# Nanobody replacements against the YlxP-like protein

Target, YlxP-like protein: MFIGIARFTLFLNDQPHSLKEKRSIVTKVREALKNRMQVSAAEVGLQDAWQRAAIGVACVSSDKKVAEKMLDEARRLVESFPQVEITEEERDVDAW

Starting nanobody, numbered sequentially along the chain: EVQLVESGGGLVQAGGSLRLSCVASGITLGDYATAWYRQPPGNERDWVATITEVSTFYADSVKGRFTVSRDNAKNTLYLQMNSLEPEDTATYYCWDSRARIWGQGTLVTVSS

Predicted complex (target, then binder):
């Protein structure tokens, strides 16, 4: 089986005025990944930064190309939120 | 010059249907996510639907009633809206993730 993982580092374009506003935007992105994709998603870093966040995703598949496409689609869903911009992506798809 | 131009809005009775179009110029739709958002009067823009190369995603409030599609030959994004309700009244905008731009919007009014 193949395990796909990715970490998306986000910049929040709307310049939230508080950590509460930042967390609302990040929660919308995380919940979209969790509820609309077949991936596990969590905030994994930069919790104290007002304009940055890191979201991790994971998936499993019997096919390496399918796992890679799932990560590609996760990236595209995140990009569909105007309030965020992906500044960095780290990914790995390995046999396990 | 990169532009998105929405059209197809108008006045419709509850239960009716409309098809919105968003024509892109200066960019090619297809590989990146393109989305529909709507702004009800006096409210913020809300997500409606997203289409990627291989998938479509919908807000719970419109799932089963709205269909997003994309015609790459015409470089056009569509939103087919069925079973319209008064709460669907809003200005509808398309948004492209590659260019990170909005269209001008098209007004949809659903009367009871």
């Amino acid at each position: 089986m193949f395990i796909g993982i990715a970490r998306f580092t986000l910049f929040l374009n709307d310049q939230p005025h508080s950590l509460k506003e930042k967390r609302s935007i990040v929660t919308k992105v995380r919940e979209a990944l969790k509820n609309r994709m077949q991936v596990s998603a969590a905030e994994v870093g930069l919790q104290d930064a007002w304009q940055r966040a890191a979201i991790g995703v994971a998936c499993v598949s019997s096919d390496k190309k399918v796992a890679e496409k799932m990560l590609d689609e996760a990236r595209r869903l995140v990009e569909s939120f105007p309030q965020v911009e992906i500044t960095e992506e780290e990914r790995d798809v390995d046999a396990w | 010059e990169v532009q998105l131009v929405e059209s197809g809005g108008g006045l419709v009775q509850a239960g009716g249907s409309l098809r919105l179009s968003c024509v892109a110029s200066g960019i090619t739709l297809g590989d990146y996510a393109t989305a529909w958002y709507r702004q009800p009067p006096g409210n913020e823009r809300d997500w409606v639907a997203t289409i990627t190369e291989v998938s479509t995603f919908y807000a719970d409030s419109v799932k089963g009633r709205f269909t997003v599609s994309r015609d790459n030959a015409k470089n056009t994004l569509y939103l087919q809206m069925n079973s319209l309700e008064p709460e669907d009244t809003a200005t509808y905008y398309c948004w492209d993730s590659r260019a990170r731009i909005w269209g001008q919007g098209t007004l949809v009014t659903v009367s009871s």

Every structure and effect on binding here is a computed prediction, not a measurement.

## Thr50 to Gln, Trp95 to Phe

The binder's Thr50 (CDR2) hydrogen-bonds to target Ser80, while its Trp95 (CDR3) rests against target Ser80 and Pro82. True or false: these replacements would cost predicted binding.

Prediction: True, much is lost, and no reliable pose emerges. Longer Gln may miss the hydrogen bond, or smaller Phe may leave a gap.

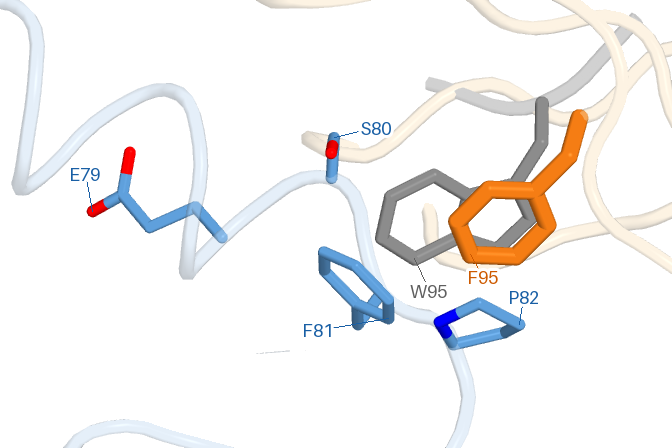
Trp95 to Phe near target Ser80 and Pro82, with the old side chain gray, the new one orange and target residues blue. Only one of the repeated predictions is pictured each time, with dashes for its possible hydrogen bonds; the text counts only contacts that most of the models share.

## Trp95 to Leu, Arg100 to Ser

Trp95 covers target Ser80 and Pro82, and Arg100 (CDR3) hydrogen-bonds to the target backbone at Pro82 and Val84. Does this mutant sacrifice predicted strength?

Prediction: Yes, heavily. Its placement is uncertain. Leu offers less surface, and Ser probably cannot reach that backbone.

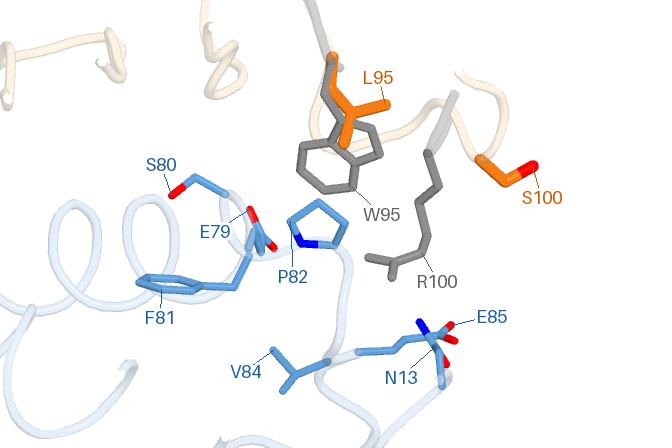
Trp95 to Leu and Arg100 to Ser, overlaid on the earlier pose near target Pro82 and Val84.

## Val54 to Asp, Phe57 to Lys

In CDR2, Val54 touches target Glu73, and Phe57 lies against target Arg36, Met37 and Leu77. Is the mutant a tighter or looser predicted binder?

Prediction: Far looser, without a dependable pose. Asp may repel Glu73, and Lys seems ill suited to a partly hydrophobic patch beside an arginine.

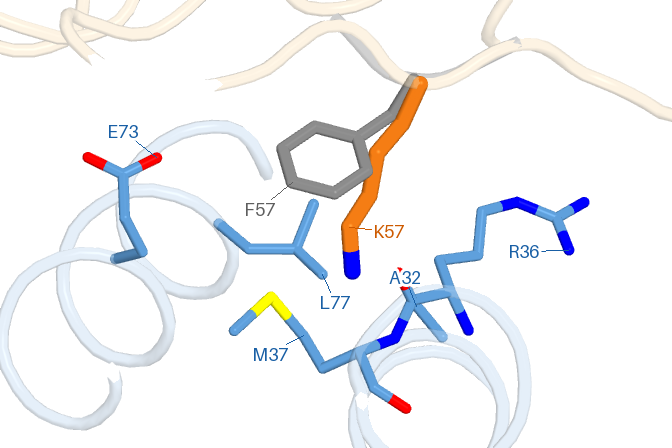
Phe57 to Lys, overlaid on the earlier pose near target Arg36, Met37 and Leu77.

## Ser97 to Arg, Arg100 to Ser

Ser97 (CDR3) touches target Glu79, and Arg100 holds the target backbone. Suppose both were replaced. What would happen to predicted binding?

Prediction: It would probably weaken sharply. No convincing complex forms, so any attraction between Arg97 and Glu79 apparently cannot replace Arg100's hydrogen bonds.

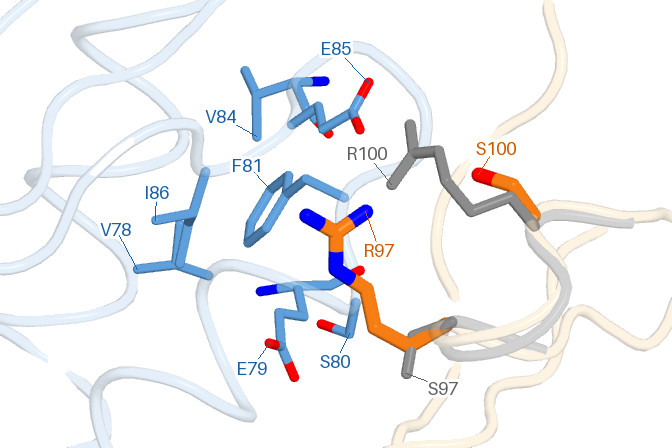
Ser97 to Arg and Arg100 to Ser, overlaid on the earlier pose near target Glu79 and Val84.

## Ala35 to Val, Ser97 to Tyr

Ala35 (CDR1) only grazes target Ser80, and Ser97 touches target Glu79. True or false: this pair would cost predicted binding.

Prediction: False; it gains binding and becomes the current lead. Val35 packs against Ser80, while Tyr97 spans target Glu79 and Glu85 and hydrogen-bonds to the Ile86 backbone. Binder Ala33 shifts from target Arg76 to Glu79, and Trp95 leaves Ser80. Both larger side chains plausibly fill unused space.

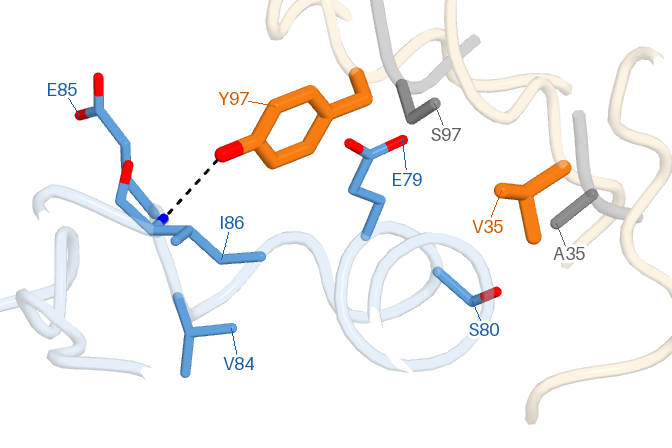
Ser97 to Tyr and Ala35 to Val near target Glu79, Ser80, Glu85 and Ile86.

## Tyr32 to Phe, Tyr97 to Phe

Tyr32 (CDR1) brushes target Arg76 and Glu79, while Tyr97 bonds to the target's Ile86 backbone. Does removing both hydroxyls sacrifice predicted strength?

Prediction: Yes, greatly, and the pose becomes unreliable. Losing the bond to Ile86 is a likely cause, though Phe32 may contribute.

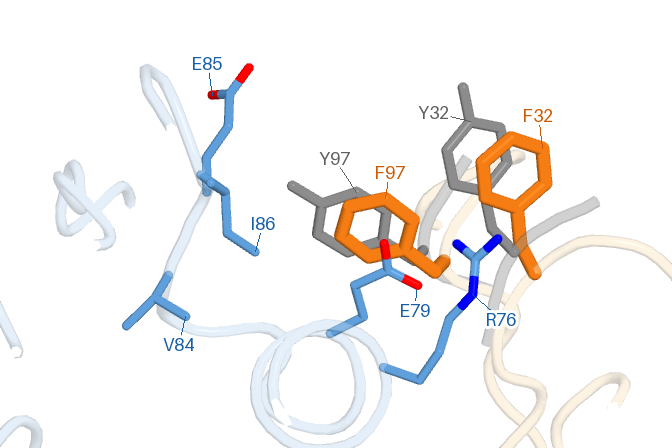
Tyr97 to Phe and Tyr32 to Phe near target Arg76, Glu79 and Ile86.

## Val35 to Leu, Tyr58 to Asp

Val35 sits against target Ser80, and Tyr58 (CDR2) skims target Arg36. Relative to the current lead, is predicted binding tighter or looser?

Prediction: Much looser, with no trustworthy pose. Leu may be too long for this space, or Asp may unsettle CDR2.

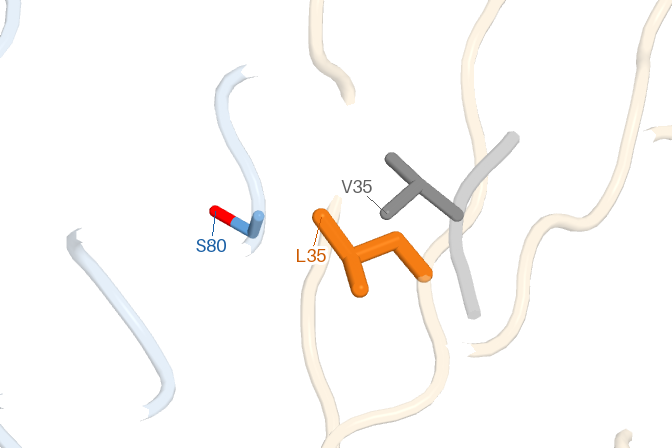
Val35 to Leu beside target Ser80.

## Ala33 to Val, Arg100 to Gln

Ala33 (CDR1) touches target Glu79 and bonds to it through its own backbone. Arg100 grips the target backbone and touches Glu85. Suppose both changed. How would predicted binding respond?

Prediction: It would likely fall steeply. The complex is poorly defined. Val may crowd Glu79, and Gln lacks arginine's reach and charge.

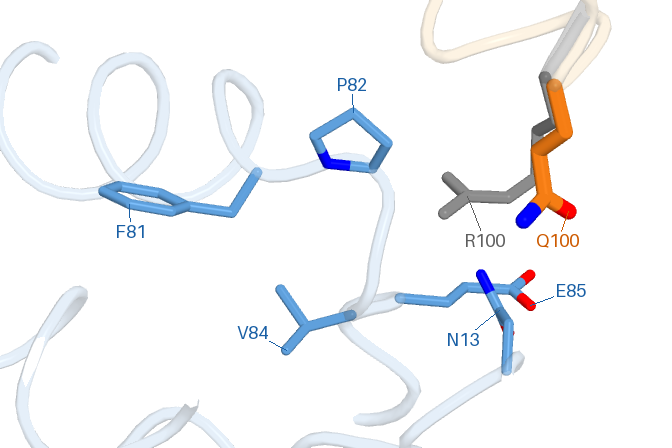
Arg100 to Gln, overlaid on the earlier pose near target Pro82, Val84 and Glu85.

## Val54 to Ile, Tyr58 to Lys

Val54 touches target Glu73, while Tyr58 hardly meets target Arg36. True or false: these replacements would cost predicted binding.

Prediction: False; binding improves, making this the current lead. Ile54 extends across target Asp72, Glu73 and Arg76, and the Lys58 backbone hydrogen-bonds to Arg36. Broader packing along the helix may help, though neither replacement is tested alone.

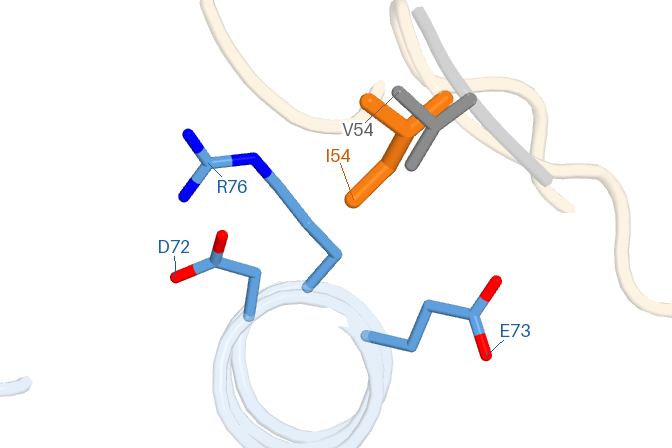
Val54 to Ile near target Asp72, Glu73 and Arg76.

## Glu53 to Trp, Trp95 to Leu

Glu53 (CDR2) forms a salt bridge with target Arg76, and Trp95 covers target Pro82. Does the mutant sacrifice predicted strength?

Prediction: Yes, severely, and no credible pose remains. Bulk at 53 or loss of the ring on Pro82 could be responsible.

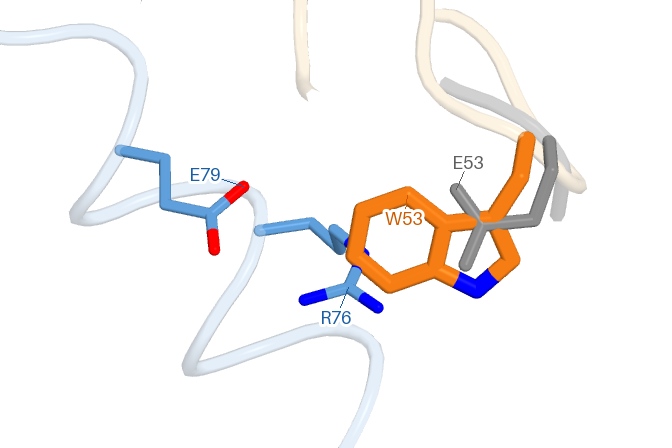
Glu53 to Trp, overlaid on the earlier pose near target Arg76 and Glu79.

## Tyr32 to Lys, Ala59 to Trp

Tyr32 grazes target Glu79, and Ala59 (CDR2) grazes target Arg36. Is this mutant a tighter or looser predicted binder than the current lead?

Prediction: Looser. Trp59 still scarcely touches the target. Lys32 packs against Glu79 but approaches target Arg75 and Arg76, suggesting charge repulsion.

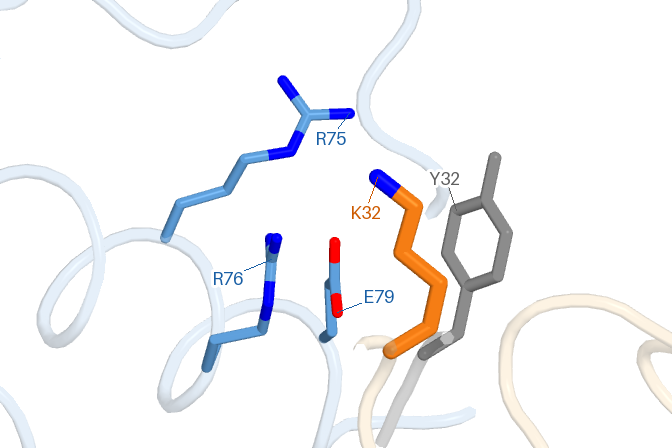
Tyr32 to Lys near target Arg75, Arg76 and Glu79.

## Glu53 to Asp, Arg98 to Lys

Glu53 pairs with target Arg76, while Arg98 (CDR3) has no lasting target contact. Suppose both were replaced. What would predicted binding do?

Prediction: It would likely improve, and this mutant becomes the current lead. Asp53 keeps the salt bridge and Lys98 stays unengaged, so the contacts leave the gain unexplained.

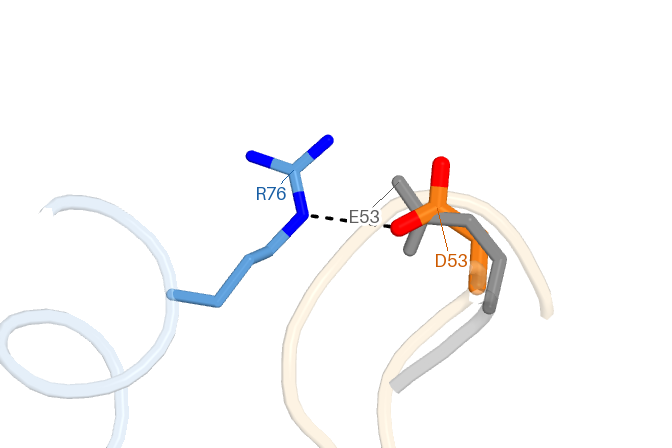
Glu53 to Asp beside target Arg76.

## Tyr32 to His, Thr52 to Ser

Tyr32 brushes target Glu79, and Thr52 (CDR2) rests on target Arg76. True or false: this pair would cost predicted binding.

Prediction: False; it gains binding and takes over as the current lead. His32 skims Arg76 and Glu79, Ser52 stays on Arg76, and binder Asp53 loses its salt bridge. These contacts offer no clear reason for the improvement.

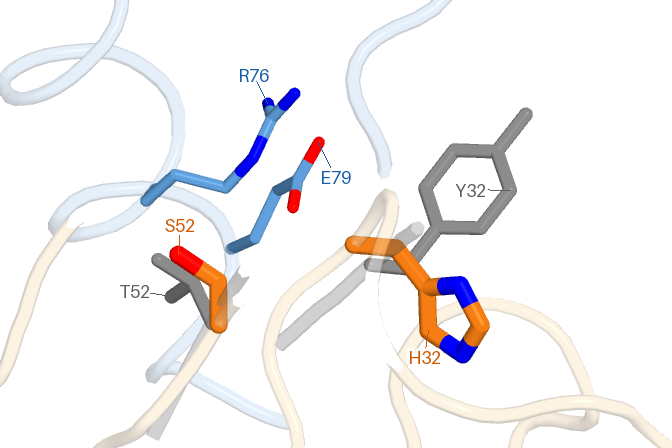
Thr52 to Ser and Tyr32 to His near target Arg76 and Glu79.

## Ala59 to Trp, Trp95 to Ile

Ala59 hardly reaches target Arg36, while Trp95 lies on target Pro82. Do these replacements sacrifice predicted strength?

Prediction: Yes, by a wide margin, leaving the pose uncertain. An earlier Trp59 mutant kept a defined pose, so suspicion falls on losing Trp95.

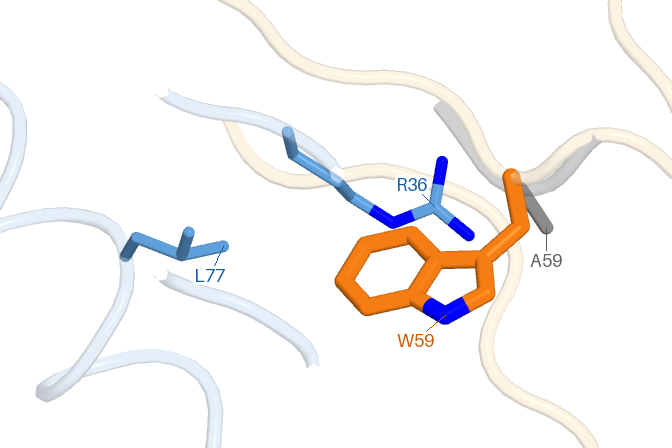
Ala59 to Trp, overlaid on the earlier pose near target Arg36 and Leu77.

## Ala59 to Pro, Tyr97 to Leu

Ala59 skims target Arg36, and Tyr97 links target Glu79, Glu85 and Ile86. Relative to the current lead, is predicted binding tighter or looser?

Prediction: Far looser. Pro59 remains peripheral, and Leu97 touches only Glu79. Binder Asp31 and Ala33 lose their backbone hydrogen bonds to the target. Salt bridges gained elsewhere apparently cannot make up for these losses.

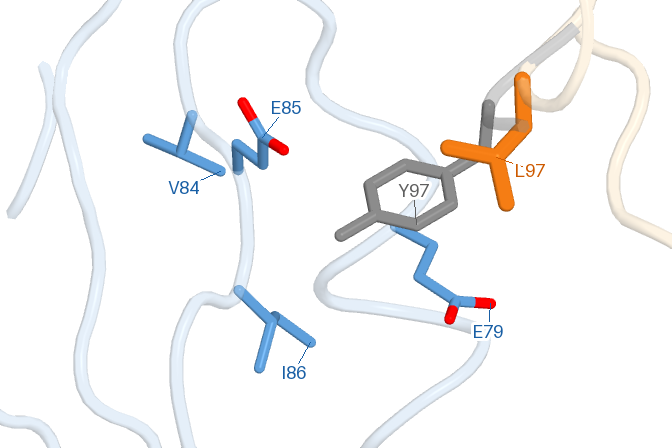
Tyr97 to Leu near target Glu79, Glu85 and Ile86.

## Val35 to Pro, Tyr97 to Phe

Val35 meets target Ser80, and Tyr97 bonds to the target's Ile86 backbone. Suppose both changed. What would become of predicted binding?

Prediction: It would probably drop substantially. Pro35 still meets Ser80, and Phe97 packs against target Glu79 and Ile86 without the hydrogen bond. The hydroxyl seems important, although proline may also distort the binder's strand.

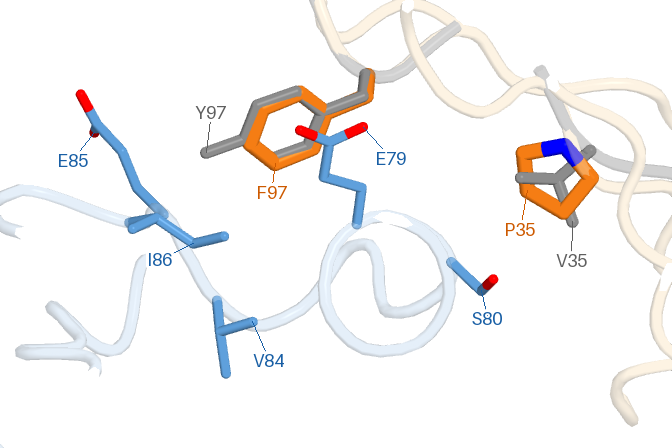
Tyr97 to Phe and Val35 to Pro near target Glu79, Ser80 and Ile86.

## Phe57 to Tyr, Tyr97 to Ser

Phe57 contacts target Met37, Glu73, Arg76 and Leu77, while Tyr97 reaches target Glu85 and Ile86. True or false: the mutant would lose predicted binding.

Prediction: True, a great deal. Tyr57 hydrogen-bonds to the Glu73 backbone, but Ser97 retains only target Glu79. Losing hold of the target strand probably outweighs the new bond.

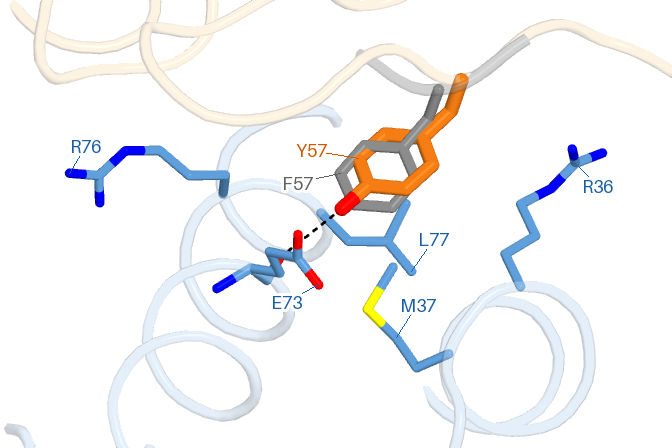
Phe57 to Tyr near target Arg36, Met37, Glu73 and Leu77.

## Phe57 to Trp, Tyr97 to His

Phe57 lies against the target's Met37 and Leu77 patch, and Tyr97 bonds to target Ile86. Does exchanging these rings sacrifice predicted strength?

Prediction: Yes, though less severely. Trp57 keeps the old contacts and adds target Arg36. His97 bonds to the target's Glu79 backbone but misses Glu85 and Ile86, probably because it is too short.

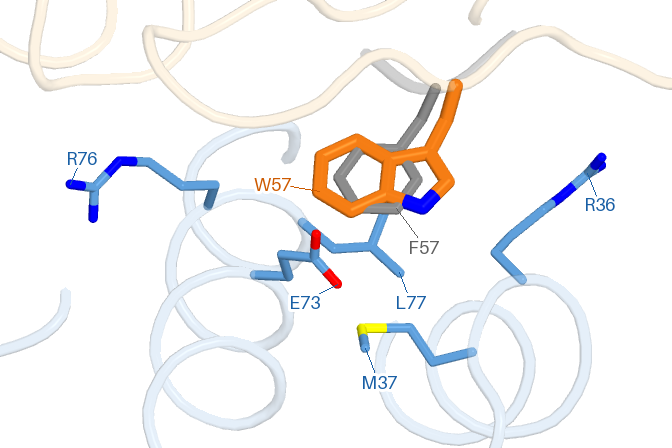
Phe57 to Trp near target Arg36, Met37, Arg76 and Leu77.

## What this target wants from a binder

The best design carries Tyr32 to His, Ala35 to Val, Thr52 to Ser, Glu53 to Asp, Val54 to Ile, Tyr58 to Lys, Ser97 to Tyr and Arg98 to Lys. Its interface is confidently modelled, and its predicted binding is far better than the starting nanobody's.

Final sequence: EVQLVESGGGLVQAGGSLRLSCVASGITLGDHATVWYRQPPGNERDWVATISDISTFKADSVKGRFTVSRDNAKNTLYLQMNSLEPEDTATYYCWDYKARIWGQGTLVTVSS

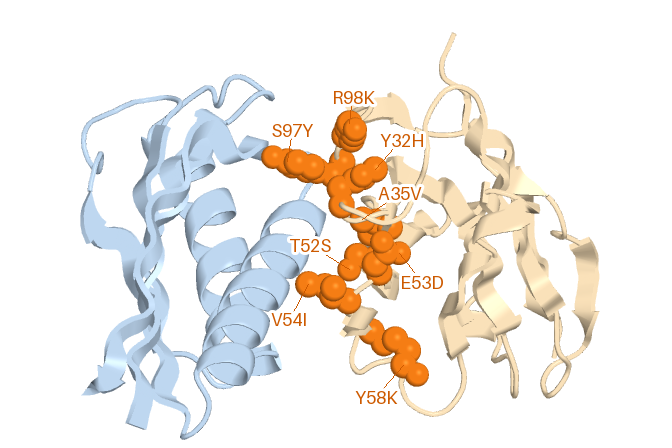
The final complex, with the target pale blue, the binder pale orange and changed side chains as orange spheres.

Replacements come in pairs, so individual roles are inferred. In CDR3, the predictions favor Trp95 for a broad ring over target Pro82, Tyr97 for a hydroxyl reaching the Ile86 backbone, and Arg100 for long-reaching hydrogen bonds to the Pro82 and Val84 backbone.

Around target Ser80, they favor compact Val35 and hydrogen bonds from Thr50 and Tyr37. Along the target's helices, they favor branched, hydrophobic Ile54 across Asp72, Glu73 and Arg76, and an aromatic ring at 57 over Met37 and Leu77. Binder Trp47 and Asp60 meet target Arg36 with packing and a complementary charge.

The predictions disfavor shrinking Trp95 or Arg100, giving up Tyr97, putting charges at 54 and 57, and placing lysine at 32 near the target's arginines. A salt bridge from binder position 53 to target Arg76 appears dispensable, since the best design lacks it and several mutants with weaker predicted binding regain it.